The target was an acyl-CoA dehydrogenase from Bacteroidota: MTRILDERGWLGADIIGGKGNATLFLVIQHADQATQERYLPMMREAVAKGNAEGSSLALLEDRVALGQGKRQIYGSQIGRDNDTGEYFILPLEDPDKVDERRGQVGLDPLAEYPGNWDLTWDPVKYKEQLPALEAKQRQQRK

The starting design was an 88-residue minibinder: GSSMYDRPAPNYPEVNENSSIEYLKDYRDYLIELIEYVKEEEKEFEENKDDYSEKDYEDTKELYKVMREILEKELKKVDKLYQEKLNQ

Predicted structure:
Amino acid sequence: MTRILDERGWLGADIIGGKGNATLFLVIQHADQATQERYLPMMREAVAKGNAEGSSLALLEDRVALGQGKRQIYGSQIGRDNDTGEYFILPLEDPDKVDERRGQVGLDPLAEYPGNWDLTWDPVKYKEQLPALEAKQRQQRK
Amino acid sequence: GSSMYDRPAPNYPEVNENSSIEYLKDYRDYLIELIEYVKEEEKEFEENKDDYSEKDYEDTKELYKVMREILEKELKKVDKLYQEKLNQ
Repeated sequence: MTRILDERGWLGADIIGGKGNATLFLVIQHADQATQERYLPMMREAVAKGNAEGSSLALLEDRVALGQGKRQIYGSQIGRDNDTGEYFILPLEDPDKVDERRGQVGLDPLAEYPGNWDLTWDPVKYKEQLPALEAKQRQQRK
Repeated sequence: GSSMYDRPAPNYPEVNENSSIEYLKDYRDYLIELIEYVKEEEKEFEENKDDYSEKDYEDTKELYKVMREILEKELKKVDKLYQEKLNQ
């Protein structure tokens, strides 16, 4: 199924153009976890060579980390509480320093990100909520 | 997110049996739109095939096929969950 990905890796902007590169990222972001994990090191290499976007890589890093039961790095992934309908930032490593990490990869500060989800970023409240968010994640992961 | 380029749609929560029917519908509609976007890009790629070496053309053509297959698989998963919620 992913033979061309295995043989050529990430076909960067120098081959498929800027729009094609952005599209490939969106597609891989919605692939199954095995495909994402397989492609992640290839995307890292592409970013290092200037053939993919660091901000896109950050989002894939977060999705892969969460799929492995780890906390996300950049705060890009949003969950929804099925009981209340409220959105929340999925478990995030070191919330106080997240904007330093986001800046290093070209992402805007986290407070500017969740407006479309009716979210307010409050790292003090977030740290209070984090144990409950992690407990919920463990329940949902089998 | 109303635009593929203006918001990273990859922030939609991973779907499962606990996802709300509203979220499943929104994500399904997003995937349909993304599939159409991939098809439009593939058409533009084919119209410009003379800009590619034979190897790059064949590899890129196969990549578009793989991209469509990945999205169609995810859409099938989401639609199944959505239909199951409709029958609750």

The site centered on a largely nonpolar, helical stretch of the target, including Thr23, Leu24, Leu26 and Val27, flanked by Arg8, His30 and Asp32. The binder covered it with Leu34 and Tyr37 from its second helix and Leu63, Met67, Ile70 and Leu71 from its third, while an early loop reached target Arg63 and the strand carrying Ile78. All structures and effects described here are model predictions, untested by experiment.

The first mutant had valine in place of Arg7, in the binder's first helix, and glutamate in place of Tyr64, in its third. Our calculations indicated that the pair strongly disfavored complex formation. Arg7 had made no lasting contact, and Tyr64 had only grazed target Gly20. The mutant could not be placed reliably on the target, so the contacts left the loss unexplained, and both mutations were dropped.

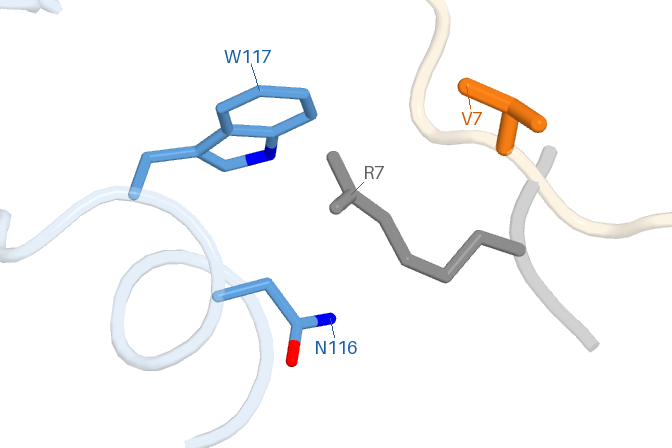
Valine in place of Arg7 near target Asn116 and Trp117, with the old side chain gray, the new one orange and target residues blue. Only one of the repeated predictions is pictured each time, with dashes for its possible hydrogen bonds; the description keeps to bonds found in a majority of the models.

For the mutant with asparagine in place of Pro13 and glutamine in place of Glu74, predicted affinity rose above that of the start. In the loop, Asn13 merely brushed target Gly67. On the third helix, Glu74 had hardly reached target His30, whereas Gln74 hydrogen-bonded to its backbone and lay against it and Ala31. An amide can donate a hydrogen bond where a carboxylate cannot, a plausible advantage, although neither mutation was tested alone. Both were carried forward.

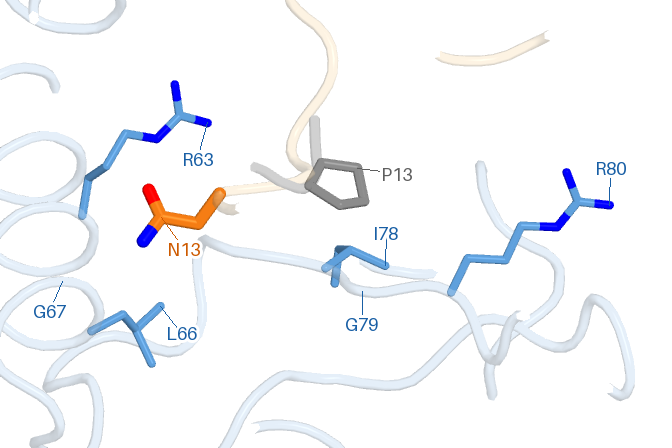
Asparagine in place of Pro13, with target Arg63, Gly67 and Ile78.

Next came isoleucine in place of Pro10 and asparagine in place of Glu14, and the predicted call was no real change from the best design so far. Within the loop, Ile10 kept the backbone hydrogen bond to target Arg63 and added contact with Trp117, but Asn14 lost the glutamate's packing against target Arg141. Gain and loss may have canceled; neither mutation was kept.

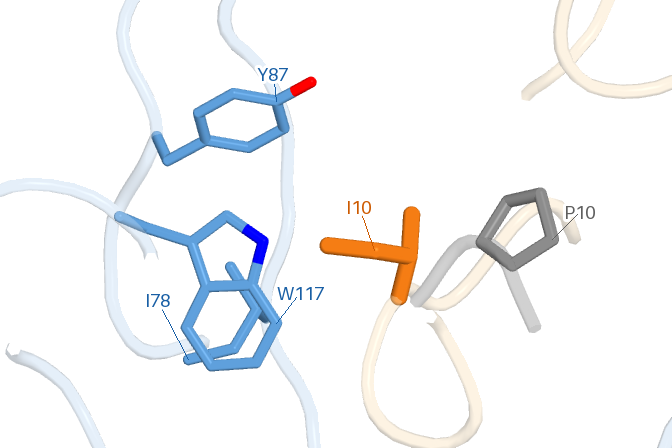
Isoleucine in place of Pro10, with target Ile78, Tyr87 and Trp117.

Binding was modeled for leucine in place of Asn16 and glutamine in place of Lys55, which together neither helped nor hurt. Leu16 gave up the loop's hydrogen bond to the backbone of target Gln140, though binder Asn18 supplied another. On the third helix, Gln55 removed a positive charge beside target Arg8 but also lost packing there. The pair was set aside.

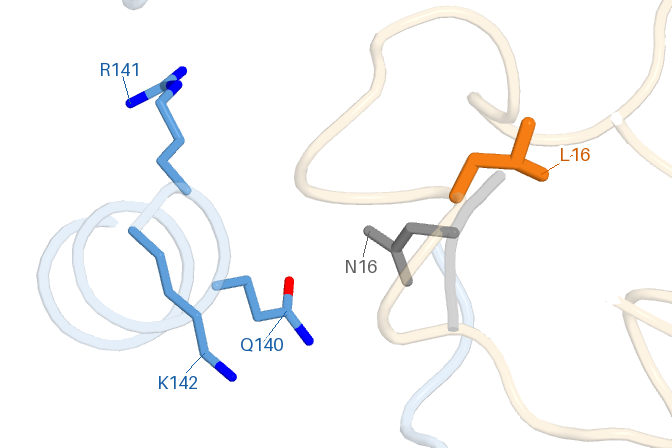
Leucine in place of Asn16, with target Gln140, Arg141 and Lys142.

Introduced into the binder, glutamine in place of Asn11 and glutamate in place of Val66 left predicted affinity about level. In the loop, Gln11 paired its backbone with that of target Ile78. On the third helix, Glu66 hydrogen-bonded to the backbone of target Arg3 and Ile4, where valine had made only glancing contact. Extra hydrogen bonds need not pay, since they replace bonds to water, and these mutations were not retained.

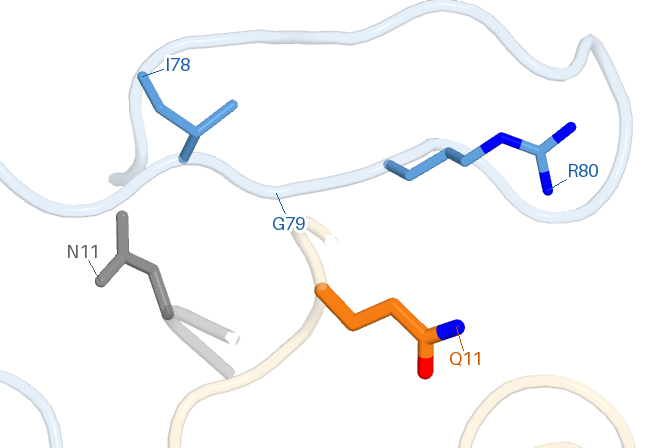
Glutamine in place of Asn11 near target Ile78, Gly79 and Arg80, with the old binder overlaid on the new pose.

Set against the best design so far, the mutant with phenylalanine in place of Tyr37 and lysine in place of Gln74 was predicted to bind about equally. Phe37, like the tyrosine, skimmed target Thr23. Lys74 lost the hydrogen bond to the backbone of target His30, suggesting that this bond was dispensable or offset by new loop contacts. Tyr37 and Gln74 stayed.

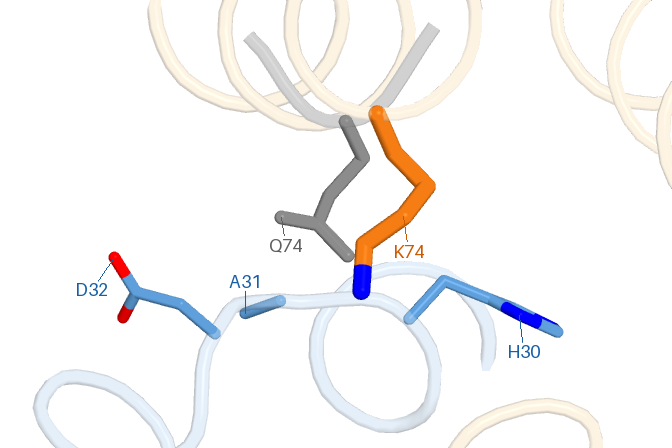
Lysine in place of Gln74, with target His30, Ala31 and Asp32.

Calculations indicated that aspartate in place of Leu34 strongly disfavored complex formation. The leucine had rested on target Leu26; aspartate still did, and even hydrogen-bonded to His30. Burying a charge against a nonpolar side chain probably cost more than that bond returned. Binder Asp56 also lost its salt bridge to target Arg8. Leucine was retained.

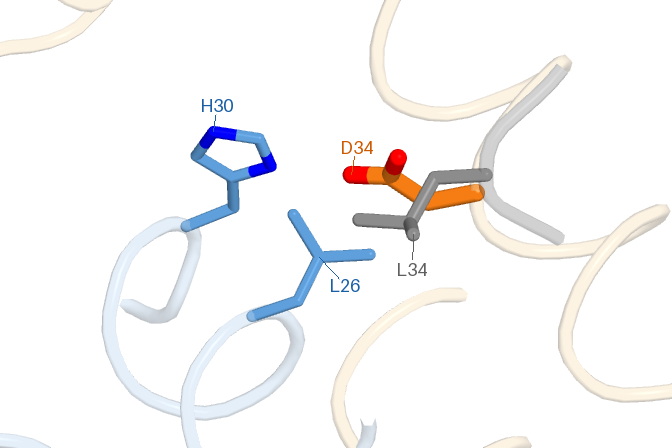
Aspartate in place of Leu34, with target Leu26 and His30.

For the loop mutant with threonine in place of Asn13 and leucine in place of Asn18, computed affinity stayed roughly level. Both asparagines had touched the target only lightly. Thr13 now met target Arg63, while Leu18 lay against target Gln140 and hydrogen-bonded through its backbone to Asn82. These closer contacts brought no evident benefit, and neither mutation was adopted.

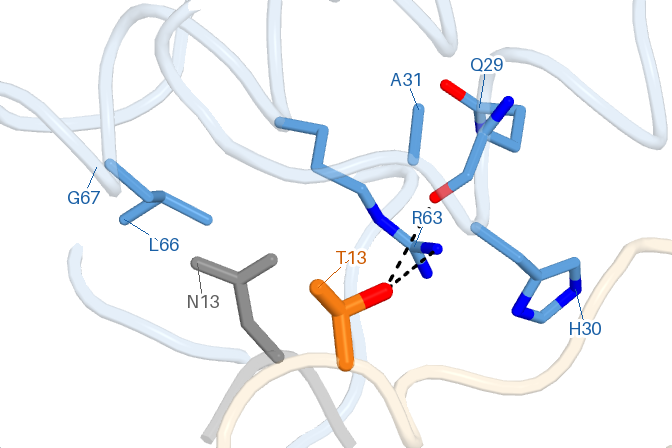
Threonine in place of Asn13, with target His30, Arg63 and Leu66.

With glutamate in place of Ile70, the predicted call was reduced binding. Isoleucine had covered target Val27 and Ala31. Glutamate kept those contacts but brought a negative charge close to target Asp32, which lost its salt bridge with binder Lys73. Repulsion and a poorer nonpolar match likely both contributed, and Ile70 stayed.

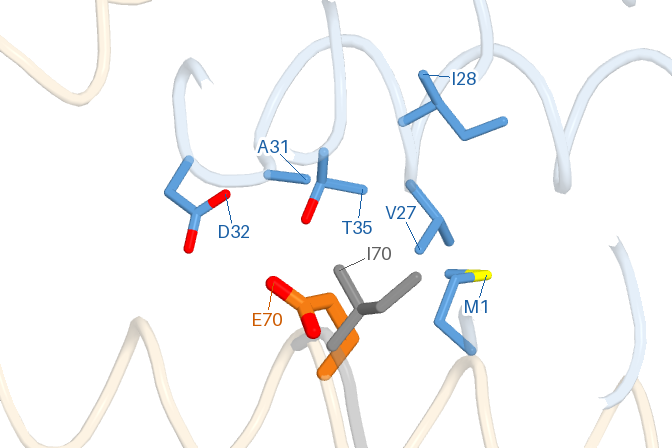
Glutamate in place of Ile70, with target Val27, Ala31 and Asp32.

Binding was evaluated for phenylalanine in place of Tyr30 and histidine in place of Leu63, which together were predicted to hurt it. On the second helix, Phe30 still lay against target His30, and on the third, His63 kept the leucine's target partners, Leu11, Ile16 and Leu24, but the binder shifted. A polar ring may suit that greasy patch poorly, though the lost tyrosine hydroxyl could also matter. Both were discarded.

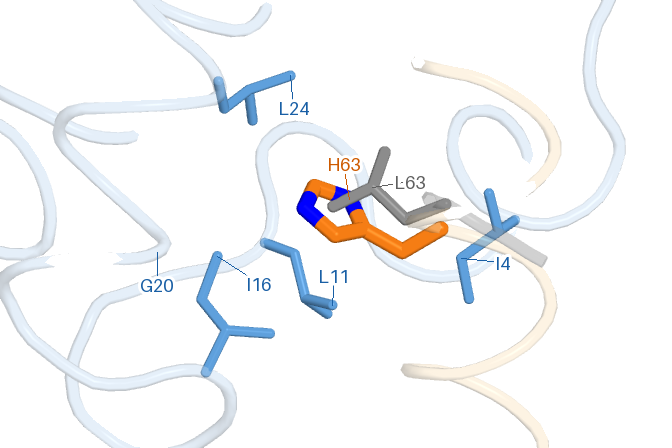
Histidine in place of Leu63, with target Leu11, Ile16 and Leu24.

Introduced together, phenylalanine in place of Leu31 and isoleucine in place of Leu71 roughly conserved predicted affinity. On the second helix, Phe31 reached target His30 more fully than leucine had, while Ile71 preserved the contact with target Val27. These nonpolar exchanges appeared tolerated but were not carried forward.

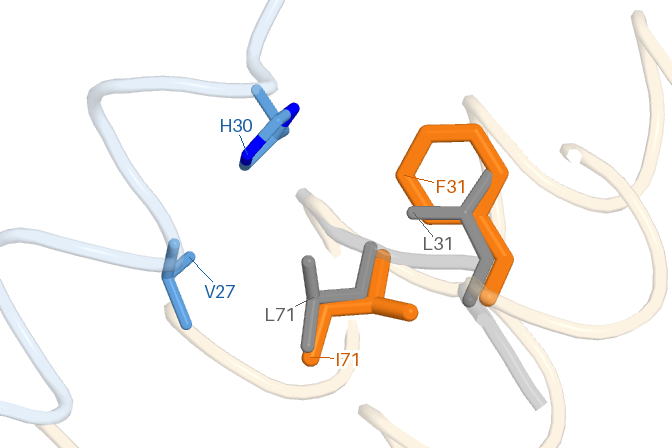
Isoleucine in place of Leu71 and phenylalanine in place of Leu31, with target Val27 and His30.

Compared with the best design so far, the mutant with lysine in place of Asn11 was expected to bind much the same. This loop position traded faint contacts with target Arg63 and Ile78 for an equally faint one with Tyr87 as the binder shifted. The side chain seemed to matter little, and asparagine remained.

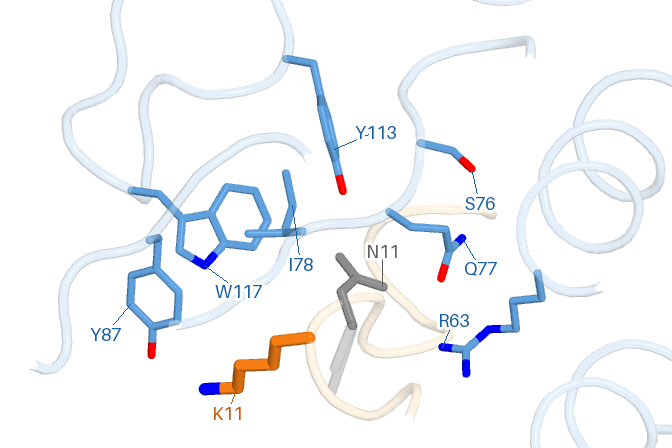
Lysine in place of Asn11, with target Arg63, Ile78 and Tyr87.

Our calculations indicated that phenylalanine in place of Tyr52 and arginine in place of Met67 greatly disfavored complex formation. Loop residue 52 went from grazing target Ile15 to resting on Ile16. Met67 had nestled among target Thr23, Leu24 and Val27, whereas arginine exchanged Leu24 for Leu26. A charge in this nonpolar center was the likelier cause, although the mutations were not separated. Neither was kept.

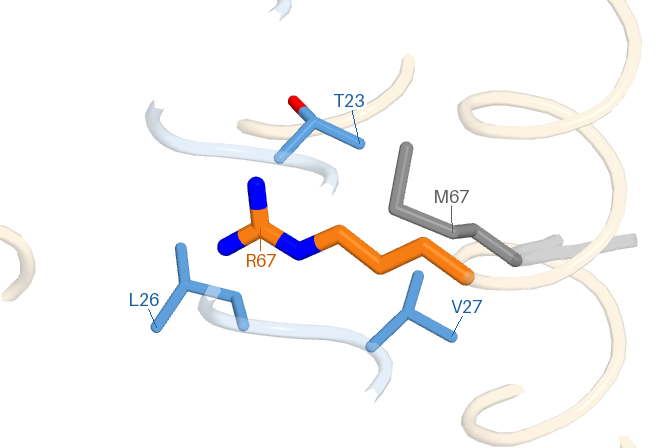
Arginine in place of Met67 near target Thr23, Leu26 and Val27, with the old binder overlaid on the new pose.

For the loop mutant with alanine in place of Pro10 and lysine in place of Tyr12, predicted affinity held about steady. Ala10 lost the backbone hydrogen bond to target Arg63. Lys12 made closer contact than the tyrosine, meeting target His30 and Arg63, but repulsion from that arginine may have offset any gain. The best design so far was unchanged.

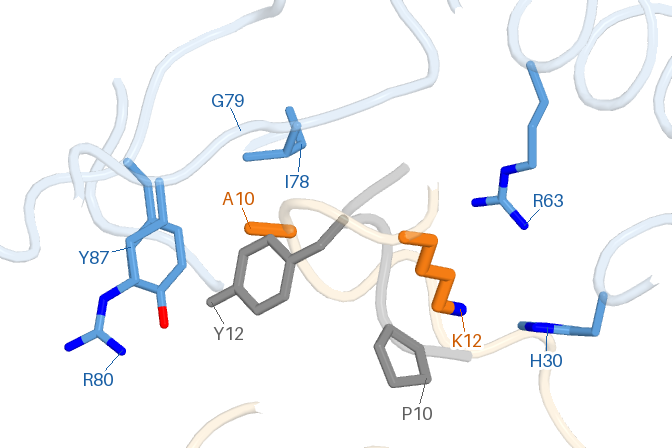
Lysine in place of Tyr12 and alanine in place of Pro10, with target His30, Arg63 and Ile78.

For serine in place of Pro8, the predicted call was enhanced binding. The proline had made no stable contact. Ser8 lay against target Phe25 and hydrogen-bonded through its backbone to Gln29, Arg63 and Gln77, while binder Ala9 and Asn11 paired with the backbone of target Ile78. Proline restricts the backbone and lacks an amide hydrogen, so replacing it probably let the loop settle along the target strand. Ser8 was carried forward.

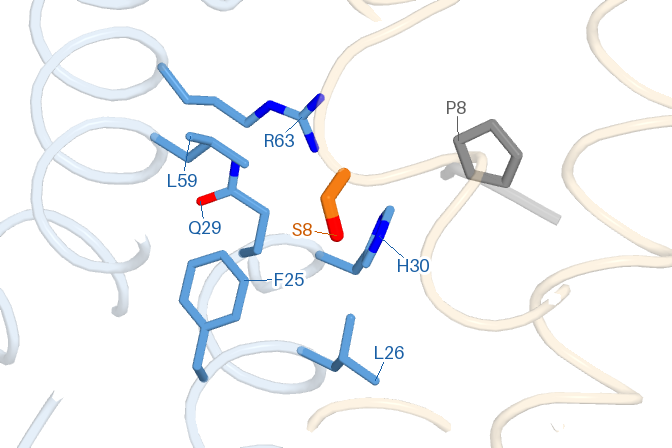
Serine in place of Pro8 near target Phe25, Gln29 and Arg63, with the old binder overlaid on the new pose.

Binding was computed for glutamate in place of Tyr23 and isoleucine in place of Thr60, which together helped relative to the Ser8 design. On the second helix, Glu23 reached the oppositely charged target Arg80, where tyrosine had made no consistent contact. On the third, Thr60 had touched target Ile16, and Ile60 covered Ile15 as well. Charge matching, broader nonpolar contact or both could explain the gain, and the pair was kept.

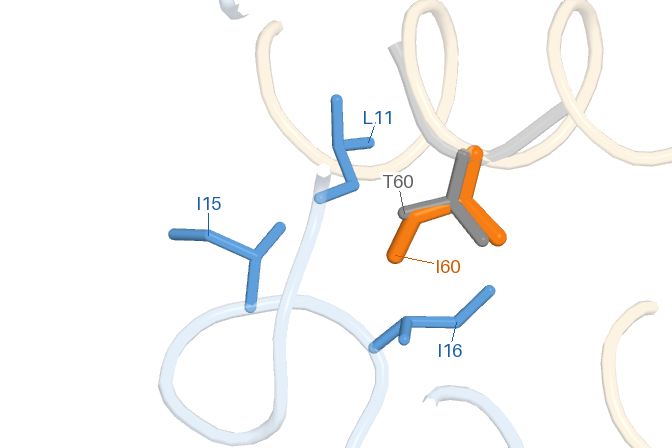
Isoleucine in place of Thr60, with target Leu11, Ile15 and Ile16.

The best design overall carried Ser8, Asn13, Glu23, Ile60 and Gln74, had a confidently modeled interface, and was predicted to bind far better than the start: GSSMYDRSAPNYNEVNENSSIEELKDYRDYLIELIEYVKEEEKEFEENKDDYSEKDYEDIKELYKVMREILEKQLKKVDKLYQEKLNQ

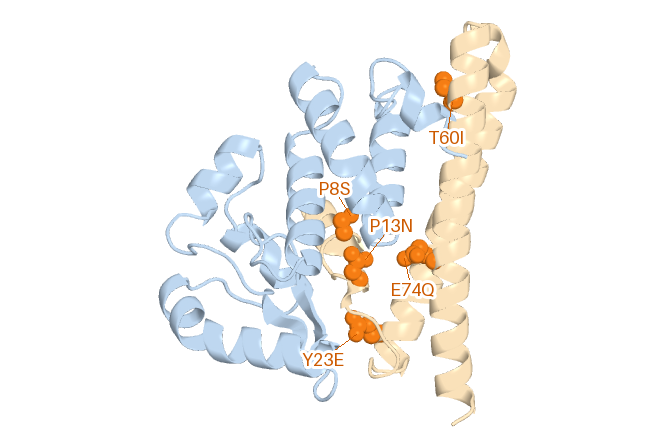
The final complex, with the target pale blue, the binder pale orange and side chains that differ from the start as orange spheres.

The predictions favored a nonpolar core, with binder Leu34 on target Leu26, binder Ile60 and Leu63 on the target's Leu11, Ile15, Ile16 and Leu24 patch, and binder Met67, Ile70 and Leu71 around target Val27. At the rim, the favored design matched charges, setting binder Asp56 and Asp59 against target Arg8, binder Lys73 against target Asp32, and binder Glu23 and Asp26 near target Arg80. In the binder's loop, the predictions favored serine over proline at position 8, with the backbone paired to target Ile78, while most other loop mutations mattered little. They argued against charge at binder positions 34 and 70 and, less certainly because those mutations came in pairs, against charge at 67 or a polar ring at 63.